The surface this antibody Fv covers is a small, mostly helical patch of an acyl carrier protein from Actinomycetota, where exposed leucine and valine side chains lie among aspartates and glutamates. Every structure and outcome described here comes from a model's prediction, and none from an experiment.

The target's sequence: MATTEEIRAQLAELVNDVAGTPVEDVQLDKSFVDDLDVDSLAMVEIIVGCEEKFGVTIPDEESKNLKTVGDAVAYIEAHS

The starting Fv: VH: QVQLVQSGAEVKKPGASVKVSCKASGYTDGLLIIHWVRQAPGQGLEWVGWISIDGRAEFYAQKFRGRVTMTRDTSISTAYMELSRLRSDDTAVYYCARLARKGSDTMLDYWGRGTLVTVSS VL: QAVLTQPPSVSGAPGQRVTISCTGSSSNIGAGKAVHWYQQLPGTAPKLLIYGNNKRPSGVPDRFSGSKSGTSASLAITGLQAEDEADYYCQSLDKSTDENVFGGGTQLTVL

Predicted starting complex, target first:
Amino acid sequence: MATTEEIRAQLAELVNDVAGTPVEDVQLDKSFVDDLDVDSLAMVEIIVGCEEKFGVTIPDEESKNLKTVGDAVAYIEAHS
Amino acid sequence: QVQLVQSGAEVKKPGASVKVSCKASGYTDGLLIIHWVRQAPGQGLEWVGWISIDGRAEFYAQKFRGRVTMTRDTSISTAYMELSRLRSDDTAVYYCARLARKGSDTMLDYWGRGTLVTVSS
Amino acid sequence: QAVLTQPPSVSGAPGQRVTISCTGSSSNIGAGKAVHWYQQLPGTAPKLLIYGNNKRPSGVPDRFSGSKSGTSASLAITGLQAEDEADYYCQSLDKSTDENVFGGGTQLTVL
Repeated sequence: MATTEEIRAQLAELVNDVAGTPVEDVQLDKSFVDDLDVDSLAMVEIIVGCEEKFGVTIPDEESKNLKTVGDAVAYIEAHS
Repeated sequence: QVQLVQSGAEVKKPGASVKVSCKASGYTDGLLIIHWVRQAPGQGLEWVGWISIDGRAEFYAQKFRGRVTMTRDTSISTAYMELSRLRSDDTAVYYCARLARKGSDTMLDYWGRGTLVTVSS
Repeated sequence: QAVLTQPPSVSGAPGQRVTISCTGSSSNIGAGKAVHWYQQLPGTAPKLLIYGNNKRPSGVPDRFSGSKSGTSASLAITGLQAEDEADYYCQSLDKSTDENVFGGGTQLTVL
């Protein structure tokens, strides 16, 4: 069972790998688009990376609701 | 080394549809994203959209929404682009290109040779 | 109309320096989006020439260089050679649409 912070830290590494965002900027209250400047292609790469890293399935309809880092972490917690 | 092999030239009448294929070979680890870019004779490059061969996502330029459909066959690492209700101004070379990511930069580092689609009555 | 504006043509003599401009807007280059450059030789597919504003992929000579400032980018070619005669395209991402956008292309003639 990964903790909220363990999930956030792993997600931050993934966001850094895909979008170049400094890992320290990837905080729960930050929006992928508005705060972290993640484009729609980078978002797809991040979603797929999350599915692989955390062993979850994120359908396209659900991925649209993951606007903040916190949204993604909560989703991963609920489905892993 | 990555290679993108595209299907052969097509001649179509106005109102028809065309389906162009792009087979990726040489490197298939991880997420493979294929962009489609067209070039009308004597004109510049025009982006059509992208599809993830190994994932479940695609994105179309607004100009083509409602007429373009991108599909894939993951088992043969092939992306397809289908354009419907063809018009004469859809005559173009249609390229597929692989997305590469280096840090935060994304660019099209390998291109297929292009598929000429001619639409004439 | 191309979203990014390039001059339709430029020319130079062998050995000279030429520049090709690429002007965008606040929603693409001006929003901090990277600019990439492609070379298209006659009858061939485009080839990546410069990525991430100013980086060269392996195999591209250092006489090709790129820069970005404000809402514009520039490709410079020094020591111009006959084989540089081609069309050149800039590309970026438009933040407002999430679409990839190309310049209209610049035809380089070596005189």

Residues are numbered sequentially along each chain, without an antibody numbering scheme. At the start, heavy-chain I33, W50, A57 and L99 gathered around the target's L41 and V44, while heavy-chain R56 and R101 formed salt bridges with target E51 and E45, respectively. The light chain met the target's D37, D39 and S40.

## Mutant 1: heavy-chain 99 and 104

If tested, heavy-chain L to V at position 99 with S to M at position 104 should come out behind the running best, here the starting design. In CDR-H3, L99 had rested against target L41, and S104 against target A19. The mutant could not be placed reliably on the target. Valine may have been too short to reach, but either mutation could have been responsible.

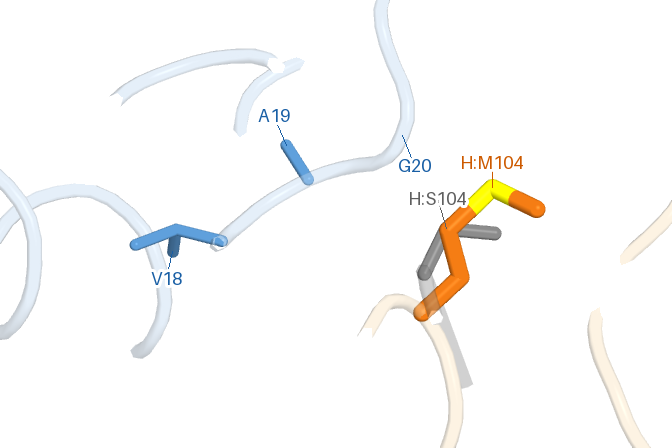
Heavy-chain S to M at position 104, with the old side chain in gray, the new one in orange and target V18, A19 and G20 in blue. These views use one predicted model apiece and draw its polar contacts as dashes; only those that persist from model to model count as bonds in the text.

## Mutant 2: light-chain 93

Light-chain L to F at position 93 was predicted to render the Fv neither more nor less potent at binding, and was not kept. The CDR-L3 ring lay against target D39, as leucine had, while light-chain D98 lost its contact with target S40. Any benefit from the larger side chain may have been cancelled by that loss.

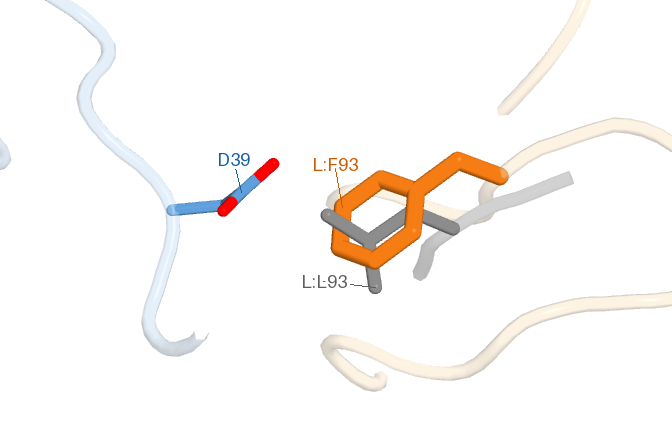
Light-chain L to F at position 93, beside target D39.

## Mutant 3: heavy-chain 55 and 107

With heavy-chain G to Y at position 55 and M to F at position 107, the modelled complex held together more tightly than the running best. The CDR-H2 glycine had made no lasting contact. Tyrosine laid its ring over target V44 and V48 and hydrogen-bonded to target D60 and S63, and neighbouring heavy-chain R56 also came against D60.

Position 107, in CDR-H3, had no consistent contact before or after. That made tyrosine the likelier source of the gain, although the mutations were not separated. Both were carried forward.

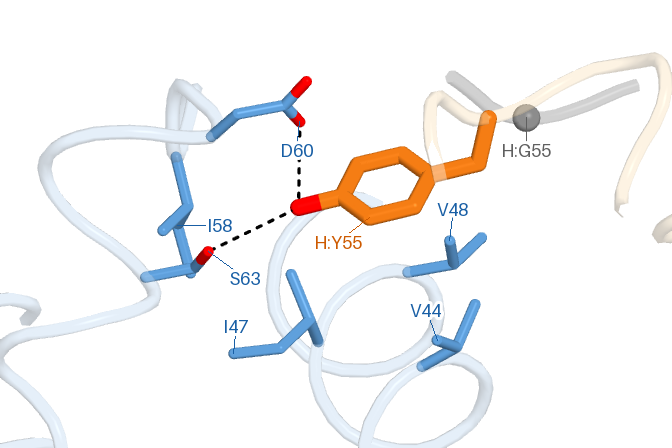
Heavy-chain G to Y at position 55, with target V44, V48, D60 and S63.

## Mutant 4: heavy-chain 104

By the model's reckoning, heavy-chain S to R at position 104 gave about as good a binder as the running best. Serine had touched target A19, and arginine touched target G20 instead. A positive charge might seem a natural match for an acidic protein, but this one formed no salt bridge. Serine stayed.

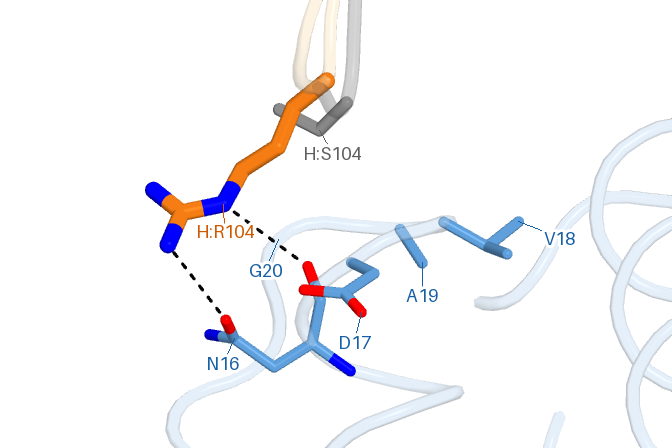
Heavy-chain S to R at position 104, near target D17, A19 and G20.

## Mutant 5: light-chain 33 and 98

Light-chain K to H at position 33 plus D to S at position 98, versus the running best: predicted to be far weaker. In CDR-L1, K33 had formed a salt bridge with target D37. In CDR-L3, D98 had hydrogen-bonded to both the backbone and side chain of target S40.

No dependable structure emerged for the mutant complex. A mostly neutral histidine and a shorter, uncharged serine could each have weakened those interactions, so the loss could not be assigned to one.

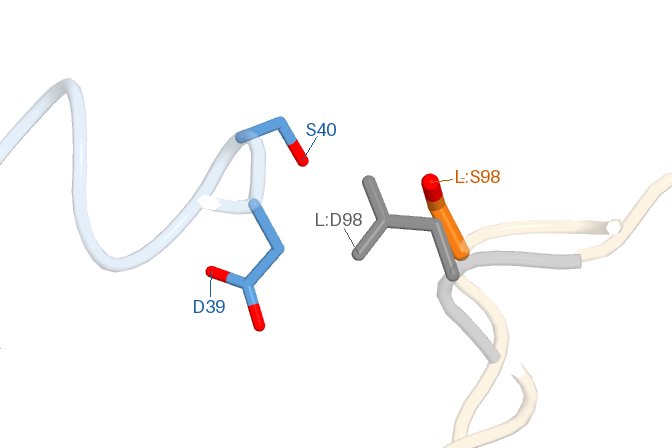
Light-chain D to S at position 98, with target D39 and S40.

## Mutant 6: heavy-chain 104

Put to the test, heavy-chain S to D at position 104 would be expected to trail the running best. Aspartate kept the contact with target A19 and added target G20, while heavy-chain R56 lost touch with target D60. Bringing another negative charge to an acidic surface plausibly cost more than the added contact was worth.

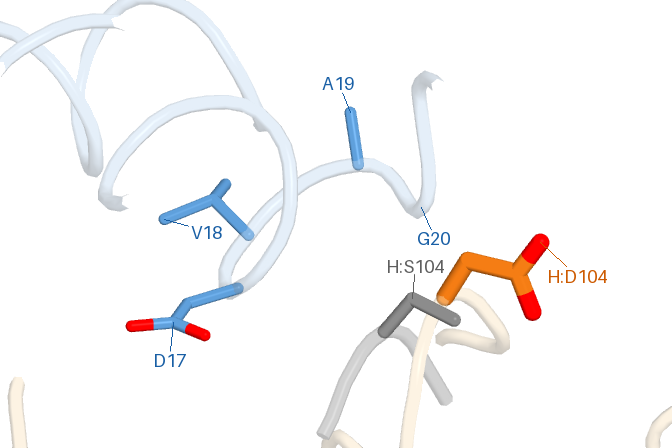
Heavy-chain S to D at position 104, alongside target D17, V18, A19 and G20.

## Mutant 7: heavy-chain 31 and light-chain 95

Heavy-chain L to W at position 31, together with light-chain K to V at position 95, rendered the Fv a far less potent binder in the prediction. The CDR-H1 leucine had leaned on target E45 and V48, and the CDR-L3 lysine had made a salt bridge with target D37. The model found no convincing arrangement for the mutant. Tryptophan may have crowded the helix, and valine could not supply lysine's charge, but their separate effects remained unknown.

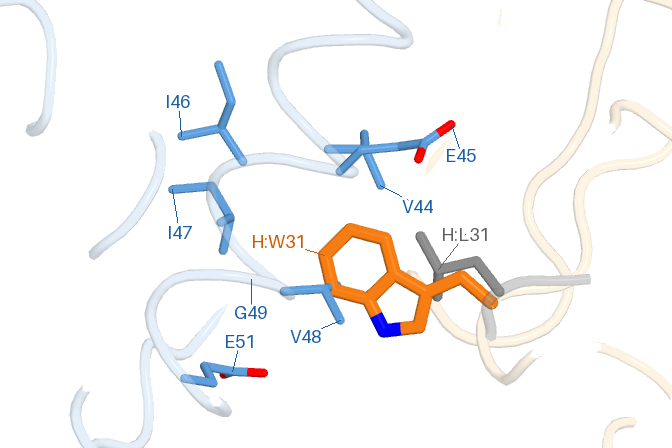
Heavy-chain L to W at position 31, laid onto the earlier design's pose, with target V44, E45 and V48.

## Mutant 8: light-chain 98

The complex carrying light-chain D to Y at position 98 was computed to be far less tight than the running best. Aspartate had hydrogen-bonded to target S40 despite sitting near the like charge of target D39. The mutant's placement was too uncertain to read contacts from, but this single mutation showed that the position mattered. A bulky ring probably could not reproduce the compact carboxylate's hydrogen bonds, and removing the charge did not compensate.

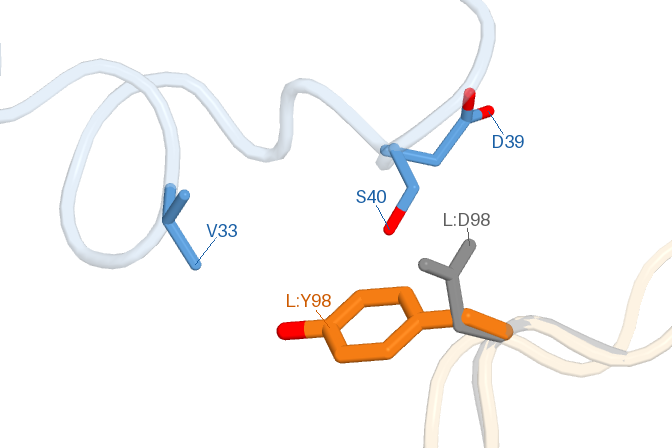
Light-chain D to Y at position 98, superimposed on the earlier design's pose, with target D39 and S40.

## Mutant 9: heavy-chain 55

Heavy-chain Y to R at position 55 made, by the model's reckoning, about as good a binder as the running best. Arginine kept tyrosine's contact with target V48 but gave up V44 and S63. In exchange it formed salt bridges with target E51 and D60 and a hydrogen bond to the backbone of target I58.

Elsewhere, the backbone of heavy-chain R56 gained a hydrogen bond to target D60, and light-chain K33 lost its bridge to target D37. The trades apparently balanced, and tyrosine stayed.

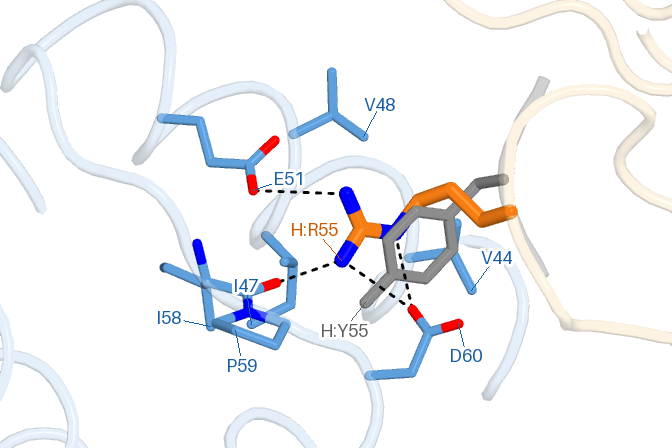
Heavy-chain Y to R at position 55, among target V48, E51, I58 and D60.

## Mutant 10: heavy-chain 55 and 101

Heavy-chain Y to F at position 55 plus R to M at position 101, versus the running best: much weaker, as modelled. In CDR-H3, R101 had paired with target E45 and hydrogen-bonded to the backbone of target V18. Methionine could replace neither interaction, and phenylalanine lacked the hydroxyl that tyrosine had offered target D60 and S63. Losing arginine seemed the more drastic change, though with paired mutations and no trustworthy structure, that remained an inference.

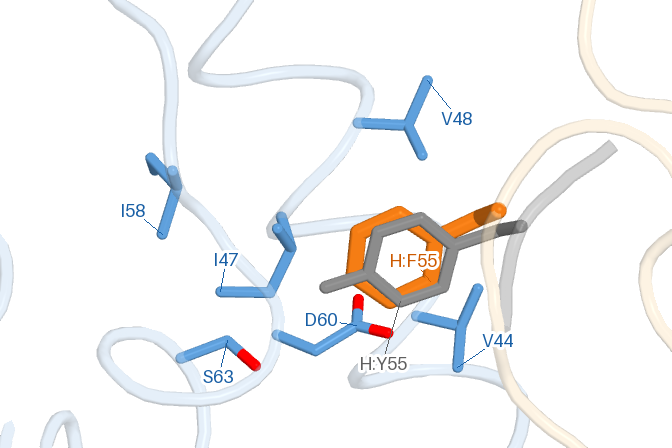
Heavy-chain Y to F at position 55, with target V44, V48, D60 and S63.

## Mutant 11: heavy-chain 33 and 55

If tested, heavy-chain I to L at position 33 with Y to W at position 55 should fall behind the running best. The CDR-H1 leucine touched target L41, as isoleucine had. Tryptophan kept target V44 but swapped V48 for I47 and lost the hydrogen bonds to D60 and S63. Heavy-chain S104 also left target A19. The larger change in contacts pointed to position 55, without clearing position 33.

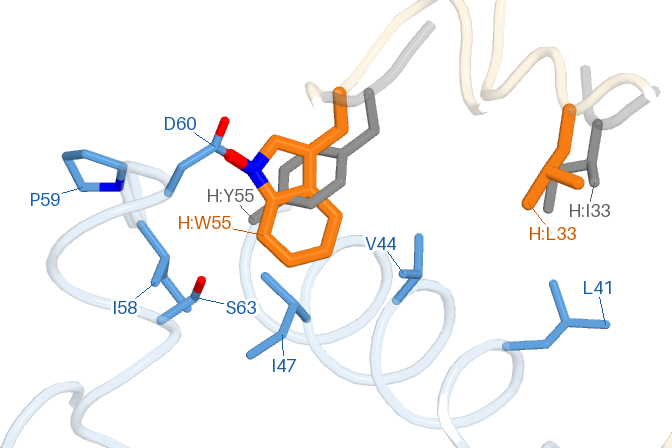
Heavy-chain Y to W at position 55 and I to L at position 33, with target L41, V44, I47 and D60.

## Mutant 12: heavy-chain 52

Heavy-chain S to I at position 52 was predicted to render the Fv far more potent at binding. Serine had made no stable contact from this spot in CDR-H2, whereas isoleucine reached target V44. The branched hydrocarbon probably filled a gap over the helix and shielded it from water. The gain came even though heavy-chain R56 lost contact with target D60, and heavy-chain S104 with target A19. This became the running best.

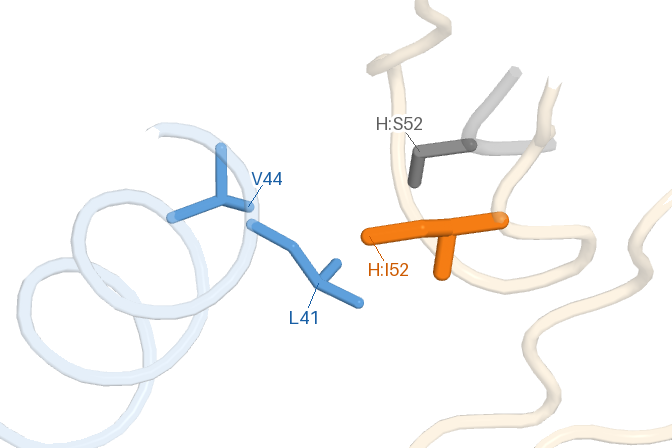
Heavy-chain S to I at position 52, next to target L41 and V44.

## Mutant 13: heavy-chain 55

With heavy-chain Y to W at position 55 alone, the predicted complex was less tight than the running best. By now tyrosine lay on target V44 and V48 without its earlier hydrogen bonds. Tryptophan kept both valines and added target I47, and heavy-chain R56 gained a hydrogen bond to the backbone of target I58. These contacts did not explain the decline, though the larger ring may have fitted awkwardly.

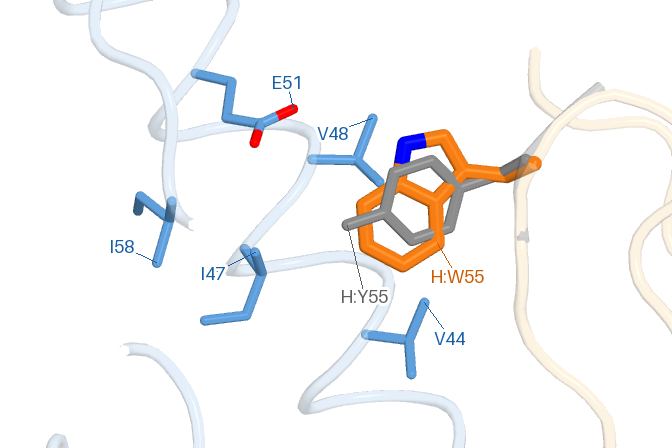
Heavy-chain Y to W at position 55, beside target V44, I47, V48 and I58.

## Mutant 14: light-chain 93

Light-chain L to F at position 93 returned, and this time the model reckoned it a stronger binder than the running best. Both side chains again met target D39, so the contacts offered no clear reason. Unlike in mutant 2, however, light-chain D98 kept hold of target S40. The intervening heavy-chain mutations may have let the ring fit without disturbing that contact. Phenylalanine was carried forward.

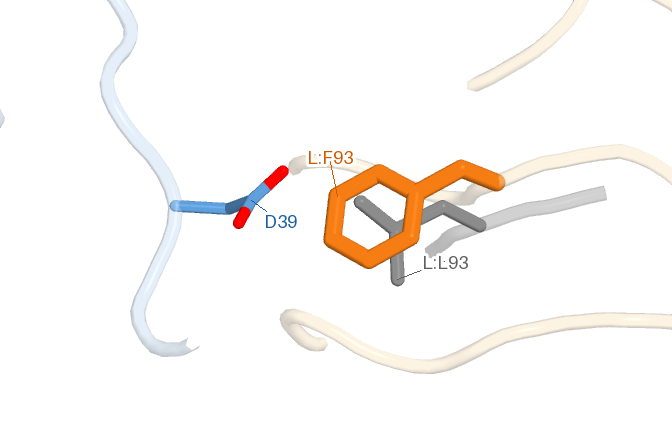
Light-chain L to F at position 93, with target D39.

## Mutant 15: heavy-chain 103 and light-chain 98

Heavy-chain G to T at position 103 plus light-chain D to P at position 98, versus the running best: far weaker in the prediction. Glycine and threonine alike only grazed target D17 from CDR-H3. Proline lost aspartate's hydrogen bonds to target S40 and found no lasting replacement, and heavy-chain F59 also came away from S40. Together with mutant 8, this suggested that proline did most of the damage.

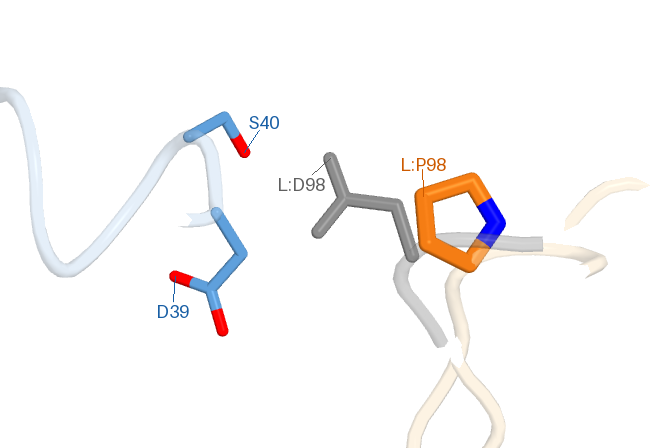
Light-chain D to P at position 98, near target D39 and S40.

## What this target wants

The best design overall was mutant 14, predicted to bind far better than the start. It combined heavy-chain S to I at position 52, G to Y at position 55 and M to F at position 107 with light-chain L to F at position 93.

Its sequence: VH: QVQLVQSGAEVKKPGASVKVSCKASGYTDGLLIIHWVRQAPGQGLEWVGWIIIDYRAEFYAQKFRGRVTMTRDTSISTAYMELSRLRSDDTAVYYCARLARKGSDTFLDYWGRGTLVTVSS VL: QAVLTQPPSVSGAPGQRVTISCTGSSSNIGAGKAVHWYQQLPGTAPKLLIYGNNKRPSGVPDRFSGSKSGTSASLAITGLQAEDEADYYCQSFDKSTDENVFGGGTQLTVL

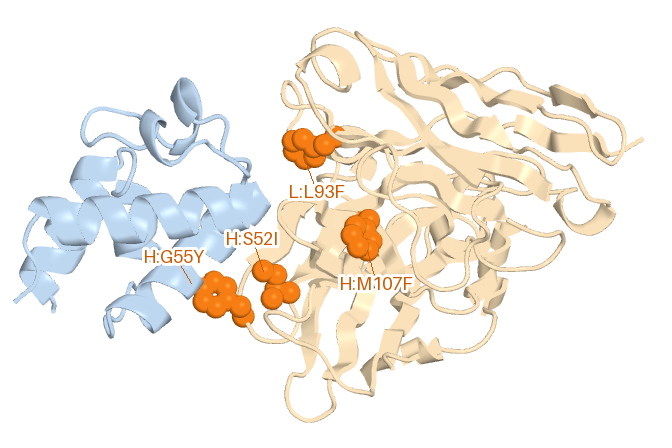
The whole final complex, with the target in pale blue, the Fv in pale orange and the side chains that differ from the start as orange spheres.

The predictions favoured close hydrophobic cover over target L41, V44 and V48, supplied by heavy-chain L31, I33, W50, I52, Y55 and A57. The clearest single gain came from isoleucine at heavy-chain 52. Heavy-chain 55 suited tyrosine, and arginine matched it when tried, but tryptophan fell short.

Around that centre, they favoured well-placed polar groups: light-chain D98 hydrogen-bonding to target S40 and, on the less direct evidence of paired mutations, heavy-chain R101 at target E45 and light-chain lysines near target D37. Phenylalanine at light-chain 93 helped only in the later design, so a neutral mutation can deserve a second look.

The changes to avoid, on these predictions, were replacing light-chain D98, stripping out salt-bridging side chains, and adding a negative charge at heavy-chain 104. A positive charge there, with no acidic partner, brought no benefit either.